# Fitting a helical minibinder to a KTSC domain

A threonine lies amid glutamates on an exposed helix of the target, a KTSC domain-containing protein from Acinetobacter. A 93-residue minibinder starts with its first two helices laid across this patch.

Target sequence: MNEDLLTLRLAVQNALLGYTTHELRAVYVKISNKIIYLTMIFDGEISEYWSEIAPEIGTEIISHFSNHSIHENFMRKDYPEKLNFPDFICVYKRYEK

Starting binder: SLEEENERLRLAFVRVMKDVKEGFPELREVVDKQENKEKAAKLLREFKKKVLKEIRDLHNMPGEPKEKKKLLQELAKKVKEGGKEARREIENQ

Here is the predicted structure of the unmutated complex.
């Protein structure tokens, strides 16, 4: 159902507002079988800031869904490594190049 | 209806999470005033982790929406009191 996906996209945007830094390259999401998959991609070692903030973002996102669970994947892929997440929707991407 | 109760529970979680996140900057201001900012920041991080874990555990807990909403309201009160305790710990380090 596209309603859950629309809710998810808005929830991610609201959760990211005011918290993004240059280390955050991109955020990808998908929903499958009532599981929200949240992937956040960082340039460089994941900072102490992001180690605190990324779980807050995940908790804020899942609060919008009473019948879902969340699976978070916070990973390092340094620029200029290409990002390829074909079944995910990109909801944030920093300026690169 | 069950659908209405689920929606009320969802809105309650959204409201609690918003209130919790708005409270964290207030504690951050306290941390920034301390002589040992590193230790104060660690105390704040530990409090935040505890709060977020409790919210997630309640979210993931099985149960009727109305009962979960009541537990969530009790958790919100506990978090508010826990914030006062965290502030005292940060200030008394």
């Amino acid at each position: 159902m596209n309603e859950d996906l629309l809710t998810l996209r808005l929830a991610v945007q609201n959760a990211l507002l005011g918290y993004t830094t240059h280390e955050l390259r991109a955020v990808y999401v998908k929903i499958s079988n009532k599981i929200i998959y949240l992937t956040m991609i960082f340039d460089g070692e994941i900072s102490e800031y992001w180690s605190e903030i990324a779980p807050e973002i995940g908790t804020e996102i899942i609060s919008h869904f009473s019948n879902h669970s969340i699976h978070e994947n916070f990973m390092r892929k340094d620029y200029p490594e290409k990002l390829n997440f074909p079944d995910f929707i990109c909801v944030y991407k920093r300026y690169e190049k | 209806s069950l659908e209405e109760e689920n929606e009320r529970l969802r809105l309650a979680f959204v409201r609690v999470m918003k209130d919790v996140k708005e409270g964290f900057p207030e504690l951050r201001e306290v941390v920034d005033k301390q002589e040992n900012k590193e230790k104060a920041a660690k105390l704040l991080r530990e409090f935040k982790k505890k709060v977020l874990k409790e919210i997630r555990d309640l979210h993931n807990m099985p149960g009727e929406p109305k009962e979960k909403k009541k537990l969530l309201q009790e958790l919100a009160k506990k978090v508010k009191e826990g914030g006062k305790e965290a502030r005292r710990e940060i200030e008394n380090q």

All structures and binding effects here are computed estimates that await experimental confirmation. Each candidate adds mutations to the working design, the best binder so far.

## The starting face: helices 1 and 2

R10K/F13L/I55E changes binder residues that rest on target His64, Ser63 and Thr59, respectively. Relative to the working design, it probably binds far worse. No reliable complex emerges; one possible cause is the cost of partly burying a charge against Thr59.

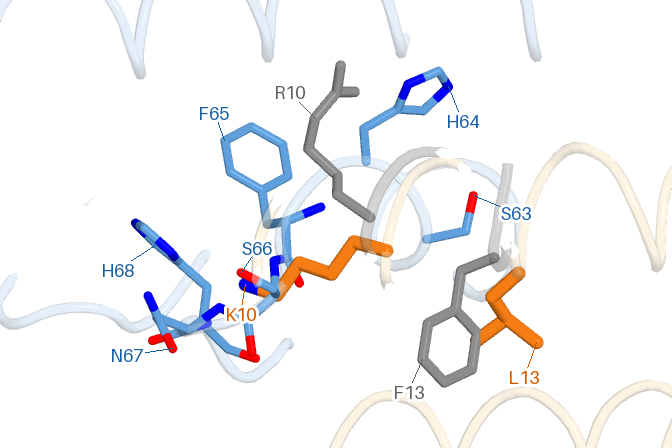
R10K/F13L on the earlier pose near target Ser63 and His64, with old side chains gray, new ones orange and target residues blue. Only one of the repeated predictions is pictured each time, with dashes for its possible hydrogen bonds; the description keeps to bonds found in a majority of the models.

In M17E/K21Y/I55M, the original methionine touches target Thr59 and Glu60, the lysine meets Tyr19 and pairs with Glu60, and the isoleucine touches Thr59. Once these mutations are made, binding is expected to fall sharply. The binder's placement is uncertain, but removing a positive charge and adding a negative one near Glu60 plausibly causes repulsion.

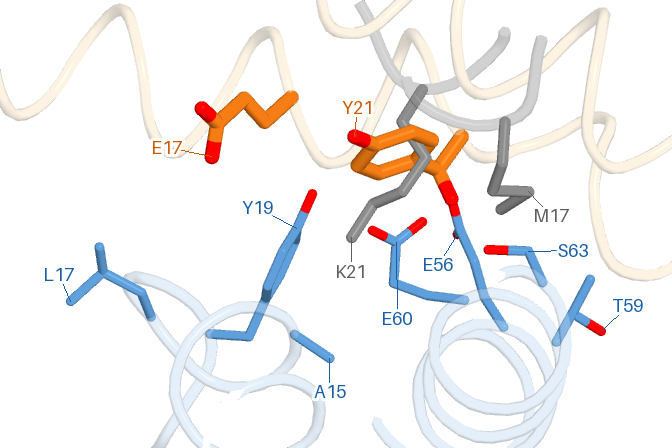
K21Y and M17E near target Tyr19, Thr59 and Glu60.

M17N/R45E/R56S replaces that methionine and two arginines. Binder Arg45 pairs with target Glu48 and Glu52, while Arg56 bonds to target Thr59, Glu72 and the Pp55 backbone. The predicted verdict is a severely impaired binder. It has no dependable pose, perhaps because it loses positive charges facing an acidic surface.

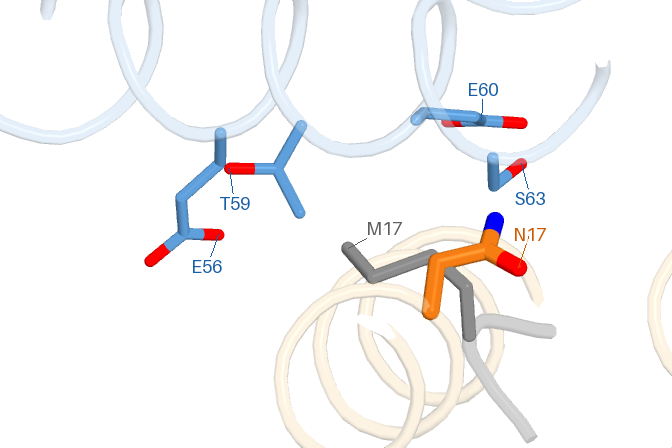
M17N beside target Thr59 and Glu60.

## The edges of the site

R45K/K80R/E89L changes the arginine facing target Glu48 and Glu52, plus two helix 3 residues without stable contacts. Predicted binding goes up, and this becomes the working design. Binder Lys45 keeps the Glu48 salt bridge and still touches Glu52, while Arg80 and Leu89 make no lasting contact. These contacts do not explain the gain.

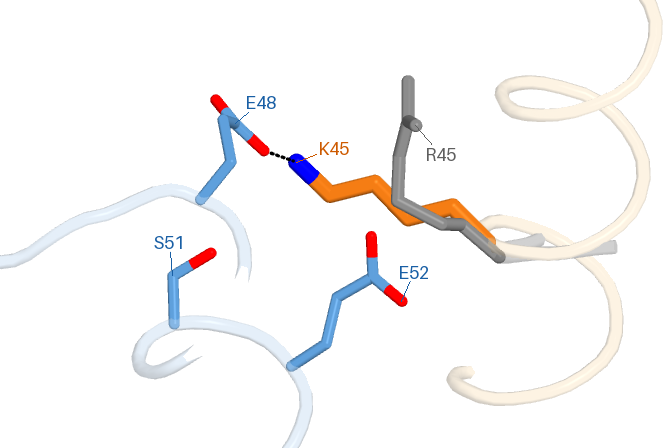
R45K beside target Glu48, Ser51 and Glu52.

F13L/V14A/H59E alters the helix 1 contacts with target Ser63 and His64, along with binder His59, which hydrogen-bonds to the target backbone at Ile62 and Phe65. It will presumably bind much more weakly. Both helix 1 positions disengage, and the glutamate merely rests on Ile62, probably because it cannot donate hydrogen bonds as histidine does.

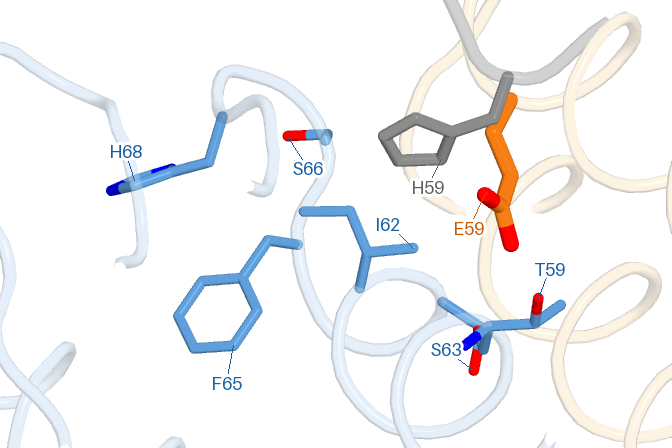
H59E near target Ile62 and Phe65.

A41G/E67L/N92A changes three binder residues with no persistent target contact. Relative to the working design, it probably binds far better, and all three mutations are carried forward.

The new residues make no steady contact either, but the binder shifts. Its Arg10, Phe13 and Val14 leave the target, Leu44 and Lys48 settle against target Glu52, and Lys45 hydrogen-bonds to target Ser51. Helix 3 now lines the interface, bringing the previously introduced Arg80 into use. The mutations may act indirectly through the binder's shape, though none can be credited alone.

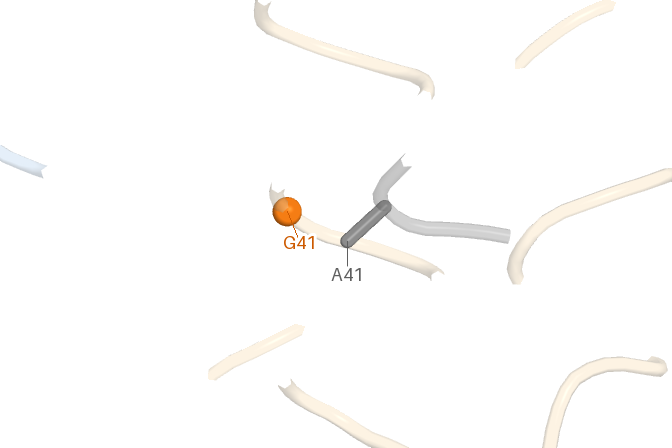
A41G, with no target residue close enough to be drawn.

## Along helix 3

I55K/Q73L/R80Q replaces the isoleucine on target Thr59, a glutamine bonded to target Ser63 and His64, and binder Arg80. This arginine hydrogen-bonds to the target backbone at Asn14, Ala15 and Leu17, lies against Tyr19 and pairs with Glu60. With these changes, binding is expected to decrease greatly. No trustworthy pose results; glutamine probably cannot replace arginine's combination of charge and hydrogen-bond donors.

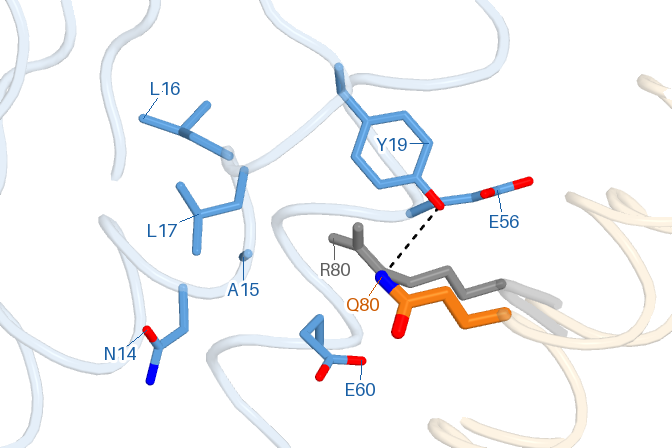
R80Q near target Asn14, Ala15, Leu17 and Glu60.

L52S/R80S/R87E also removes binder Arg80, together with Leu52, which covers target Pro55, Glu56 and Thr59, and Arg87, which touches target Tyr49 and pairs with Glu52. The computed verdict is a much poorer binder. Its placement is unresolved, but the serines likely leave gaps, and the new glutamate may repel Glu52.

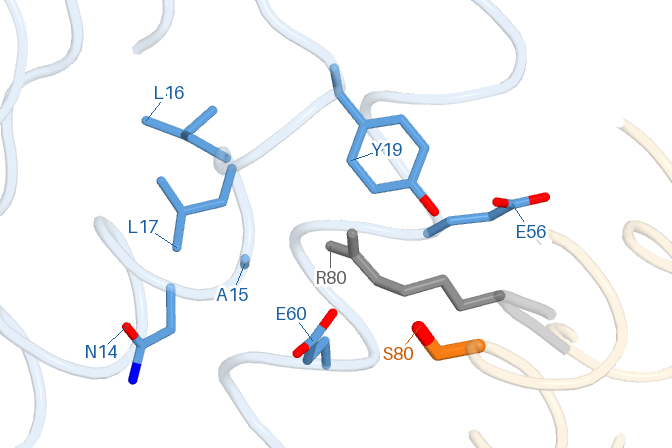
R80S near target Ala15, Tyr19 and Glu60.

P65L/K68R/R87L changes a proline that grazes target Ser66 and Asn67, a lysine bonded to the Ser66 backbone, and binder Arg87 again. Predicted binding goes down steeply. With no credible complex to inspect, loss of the salt bridge to target Glu52 is only one possible cause.

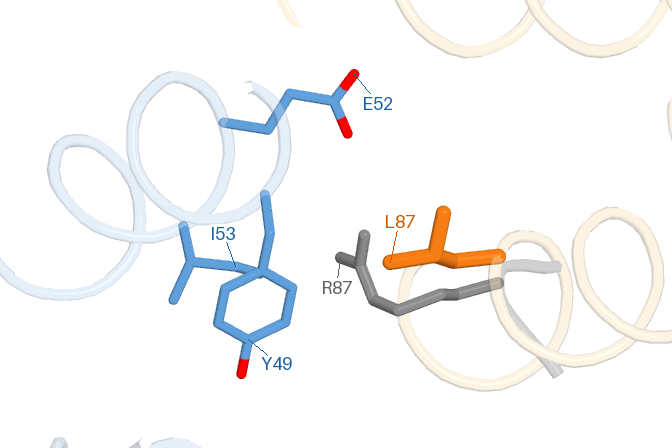
R87L beside target Tyr49 and Glu52.

## Across the target's central helix

L44R/L52F/R56K replaces the leucines on target Glu52 and around Pro55, plus the arginine linking target Pro55, Thr59 and Glu72. This candidate will presumably bind far more weakly. Binder Arg44 gains a salt bridge to Glu52 and Phe52 keeps the leucine's partners, but Lys56 loses contact. Charge alone seems insufficient at position 56, where arginine's reach and branched tip may matter.

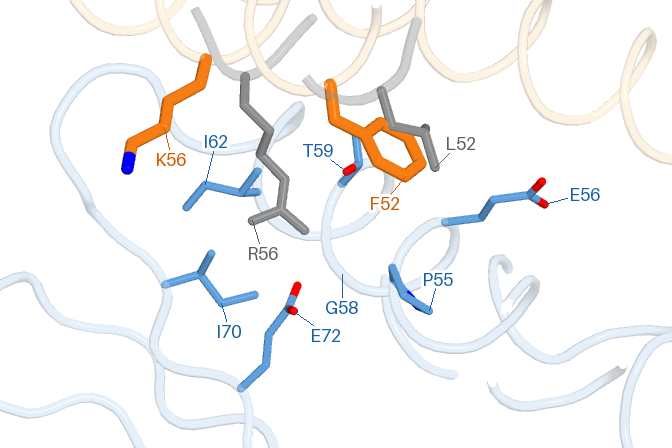
L52F and R56K near target Pro55, Thr59 and Glu72.

L44F/L52A/Q73K changes the same leucines and the glutamine that bonds to target Ser63 and His64. Compared with the working design, it probably binds far worse. No clear pose is found. Alanine may cover the target helix poorly, and lysine lacks glutamine's ability both to donate and to accept hydrogen bonds.

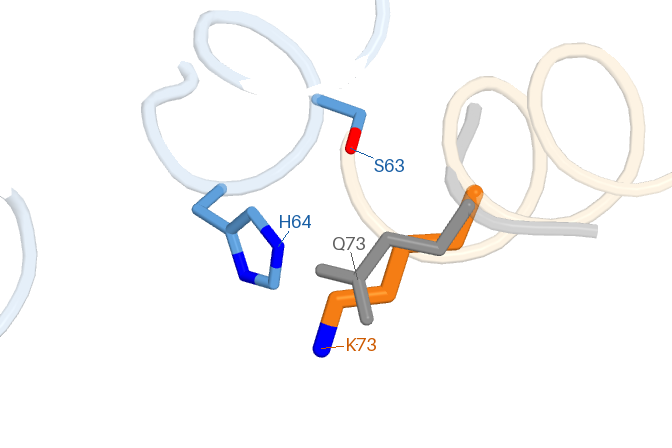
Q73K beside target Ser63 and His64.

I55L/A76S/R80Q alters the isoleucine on target Thr59, an alanine skimming Glu60, and the arginine between Glu60 and the target backbone. Once these are replaced, binding is expected to drop substantially. Binder Leu55 still touches Thr59, Ser76 bonds to Glu60, and Gln80 bonds to target Glu56 and Glu60. These neutral hydrogen bonds apparently cannot make up for arginine's salt bridge and backbone network.

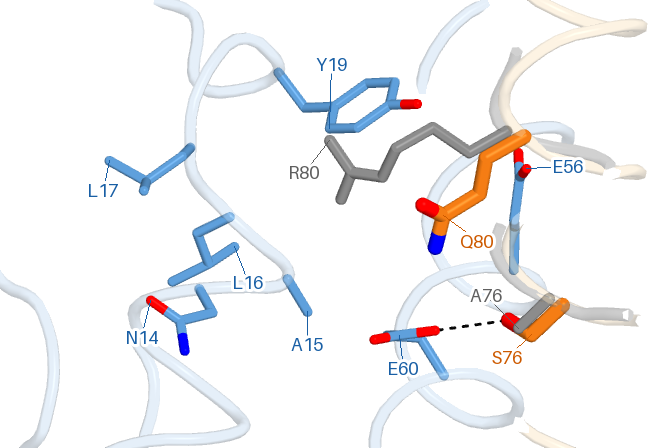
R80Q and A76S near target Glu56 and Glu60.

## The target's loops and their surroundings

L52Y/H59M/K68Q changes the leucine over target Pro55 and two residues holding the target's loop backbone: binder His59, now bonded to Phe65 and His68, and binder Lys68, bonded to Ser66. The modelled verdict is a badly impaired binder. Its position is uncertain, though methionine's inability to reproduce histidine's hydrogen bonds could contribute.

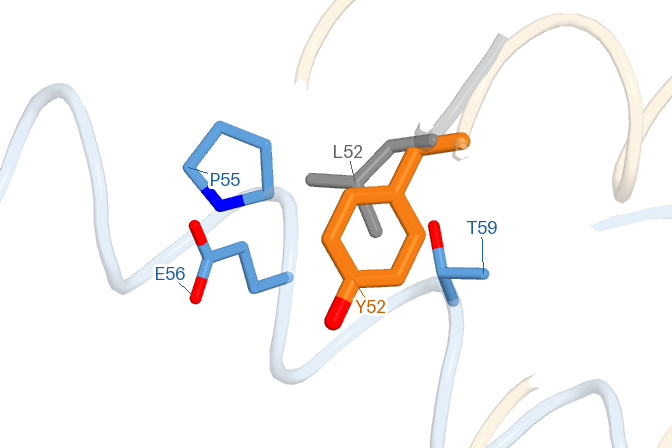
L52Y beside target Pro55, Glu56 and Thr59.

K68N/L72F/K84L replaces side chains touching target Ser66, Ser63 and Tyr19, respectively. Computed binding goes down markedly. Binder Leu84 retains Tyr19, but Phe72 only brushes Ser63 and Asn68 disengages, perhaps being too short. Binder Lys69 gains a backbone bond to target His64 while losing Phe65 and Ser66, suggesting a looser fit along the loop.

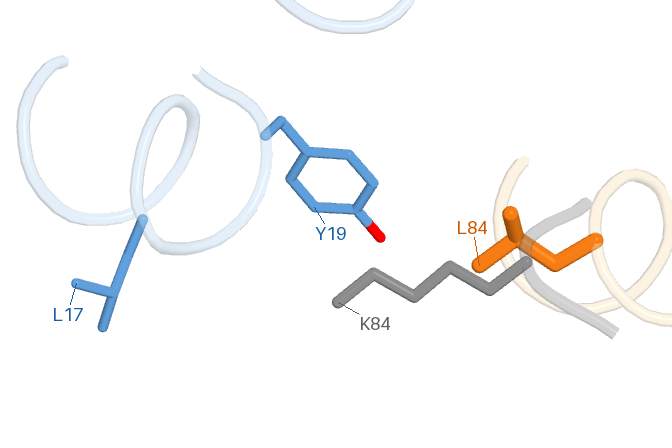
K84L near target Leu17 and Tyr19.

R56V/K69E/R80K changes the arginines paired with target Glu72 and Glu60, and the lysine lying along target His64, Phe65 and Ser66. Binding will presumably be much weaker. Binder Val56 keeps only target Thr59, while Glu69 and Lys80 have no stable partners. The pose shifts and helix 1 returns to the target, consistent with a weakened hold by helix 3.

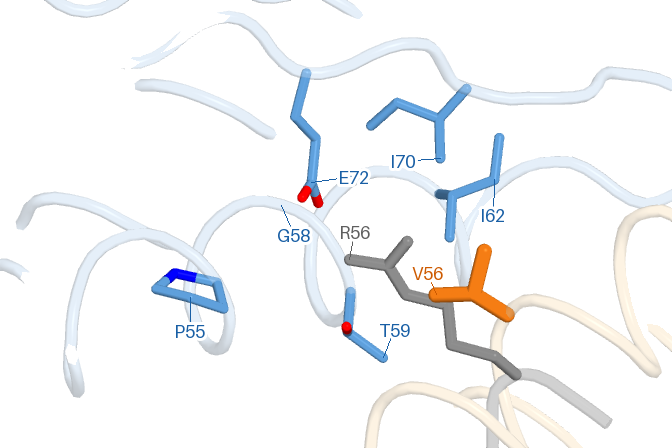
R56V near target Pro55, Thr59 and Glu72.

K48Y/K69L/R80H replaces a lysine paired with target Glu52 and Glu56, along with the loop-facing binder residues Lys69 and Arg80. Relative to the working design, it probably binds far worse. None of the new side chains holds a contact, and helix 1 again moves in. Losing positive charge likely reduces attraction to this acidic site.

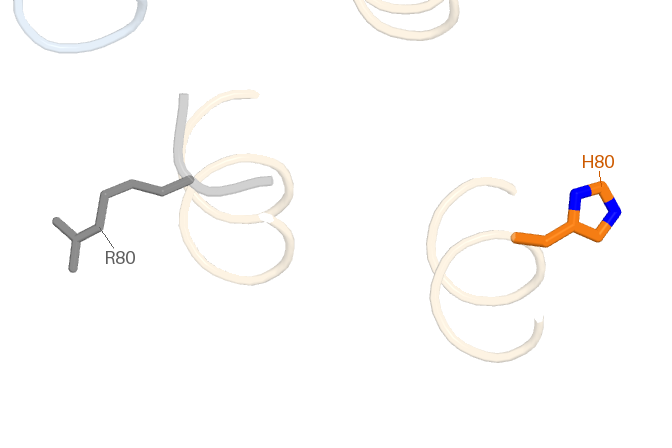
R80H, with the old binder laid onto the new pose and no target residue near enough to draw.

H59Y/L72M/R87G changes the histidine bonded to the target loop, the leucine on target Ser63, and the arginine at target Tyr49 and Glu52. With these mutations, binding is expected to decrease sharply. No convincing complex forms. Tyrosine may fit the loop poorly, while glycine removes a charged side chain and can destabilize a helix.

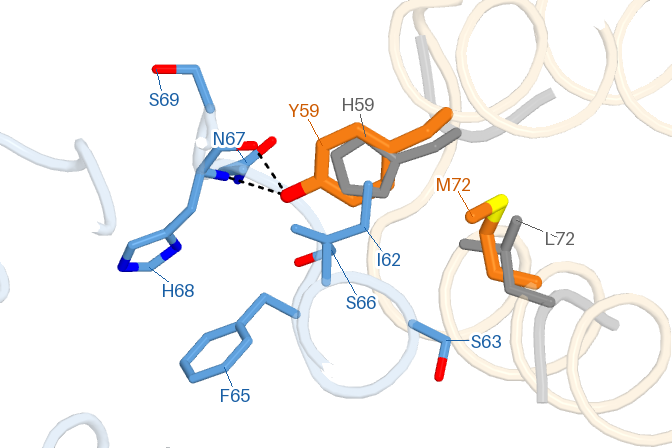
H59Y and L72M near target Ile62, Ser63 and Phe65.

L52H/H59R/R80K replaces the leucine over target Pro55, the histidine bonded to target Phe65 and His68, and the arginine reaching target Asn14, Ala15 and Leu17. The predicted verdict is a much weaker binder. Binder His52 bonds to target Thr59 but loses Pro55, and Arg59 bonds to the loop at Ser66 and His68. Binder Lys80 retains target Tyr19 and Glu60 without the backbone bonds, again suggesting that arginine supplies more than charge.

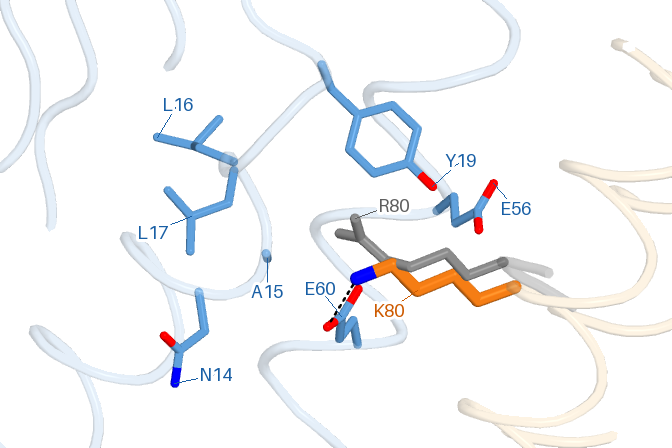
R80K near target Ala15, Leu17, Tyr19 and Glu60.

## The whole interface

The best design carries A41G/R45K/E67L/K80R/E89L/N92A and is predicted to bind far better than the starting binder.

Final sequence: SLEEENERLRLAFVRVMKDVKEGFPELREVVDKQENKEKAGKLLKEFKKKVLKEIRDLHNMPGEPKLKKKLLQELAKKVREGGKEARRLIEAQ

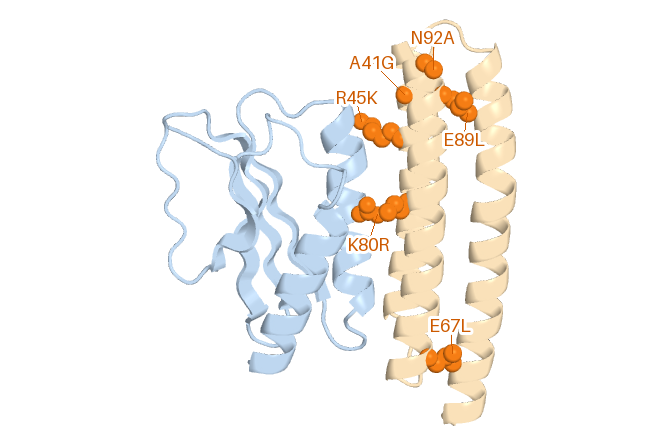
The final complex, with the target pale blue, the binder pale orange and side chains that differ from the start as orange spheres.

The predictions favor a positively charged face built from binder helices 2 and 3. Lys45, Lys48 and Arg87 meet the target's acidic strip of Glu48, Glu52 and Glu56. Arginines at binder positions 56 and 80 each combine a salt bridge with hydrogen bonds to the target backbone. Aliphatic Leu52 and Ile55 cover target Thr59. Along the target's stretch from Ile62 to His68, binder His59, Lys68 and Gln73 supply hydrogen bonds, while Lys69 and Leu72 add packing.

Because mutations come in groups, each position's preference remains an inference. The predictions disfavor acidic residues on this face, small or polar replacements for the central leucine, and the loss of either backbone-binding arginine, even to lysine. They also favor exploring positions outside the interface, where mutations can change which helices meet the target.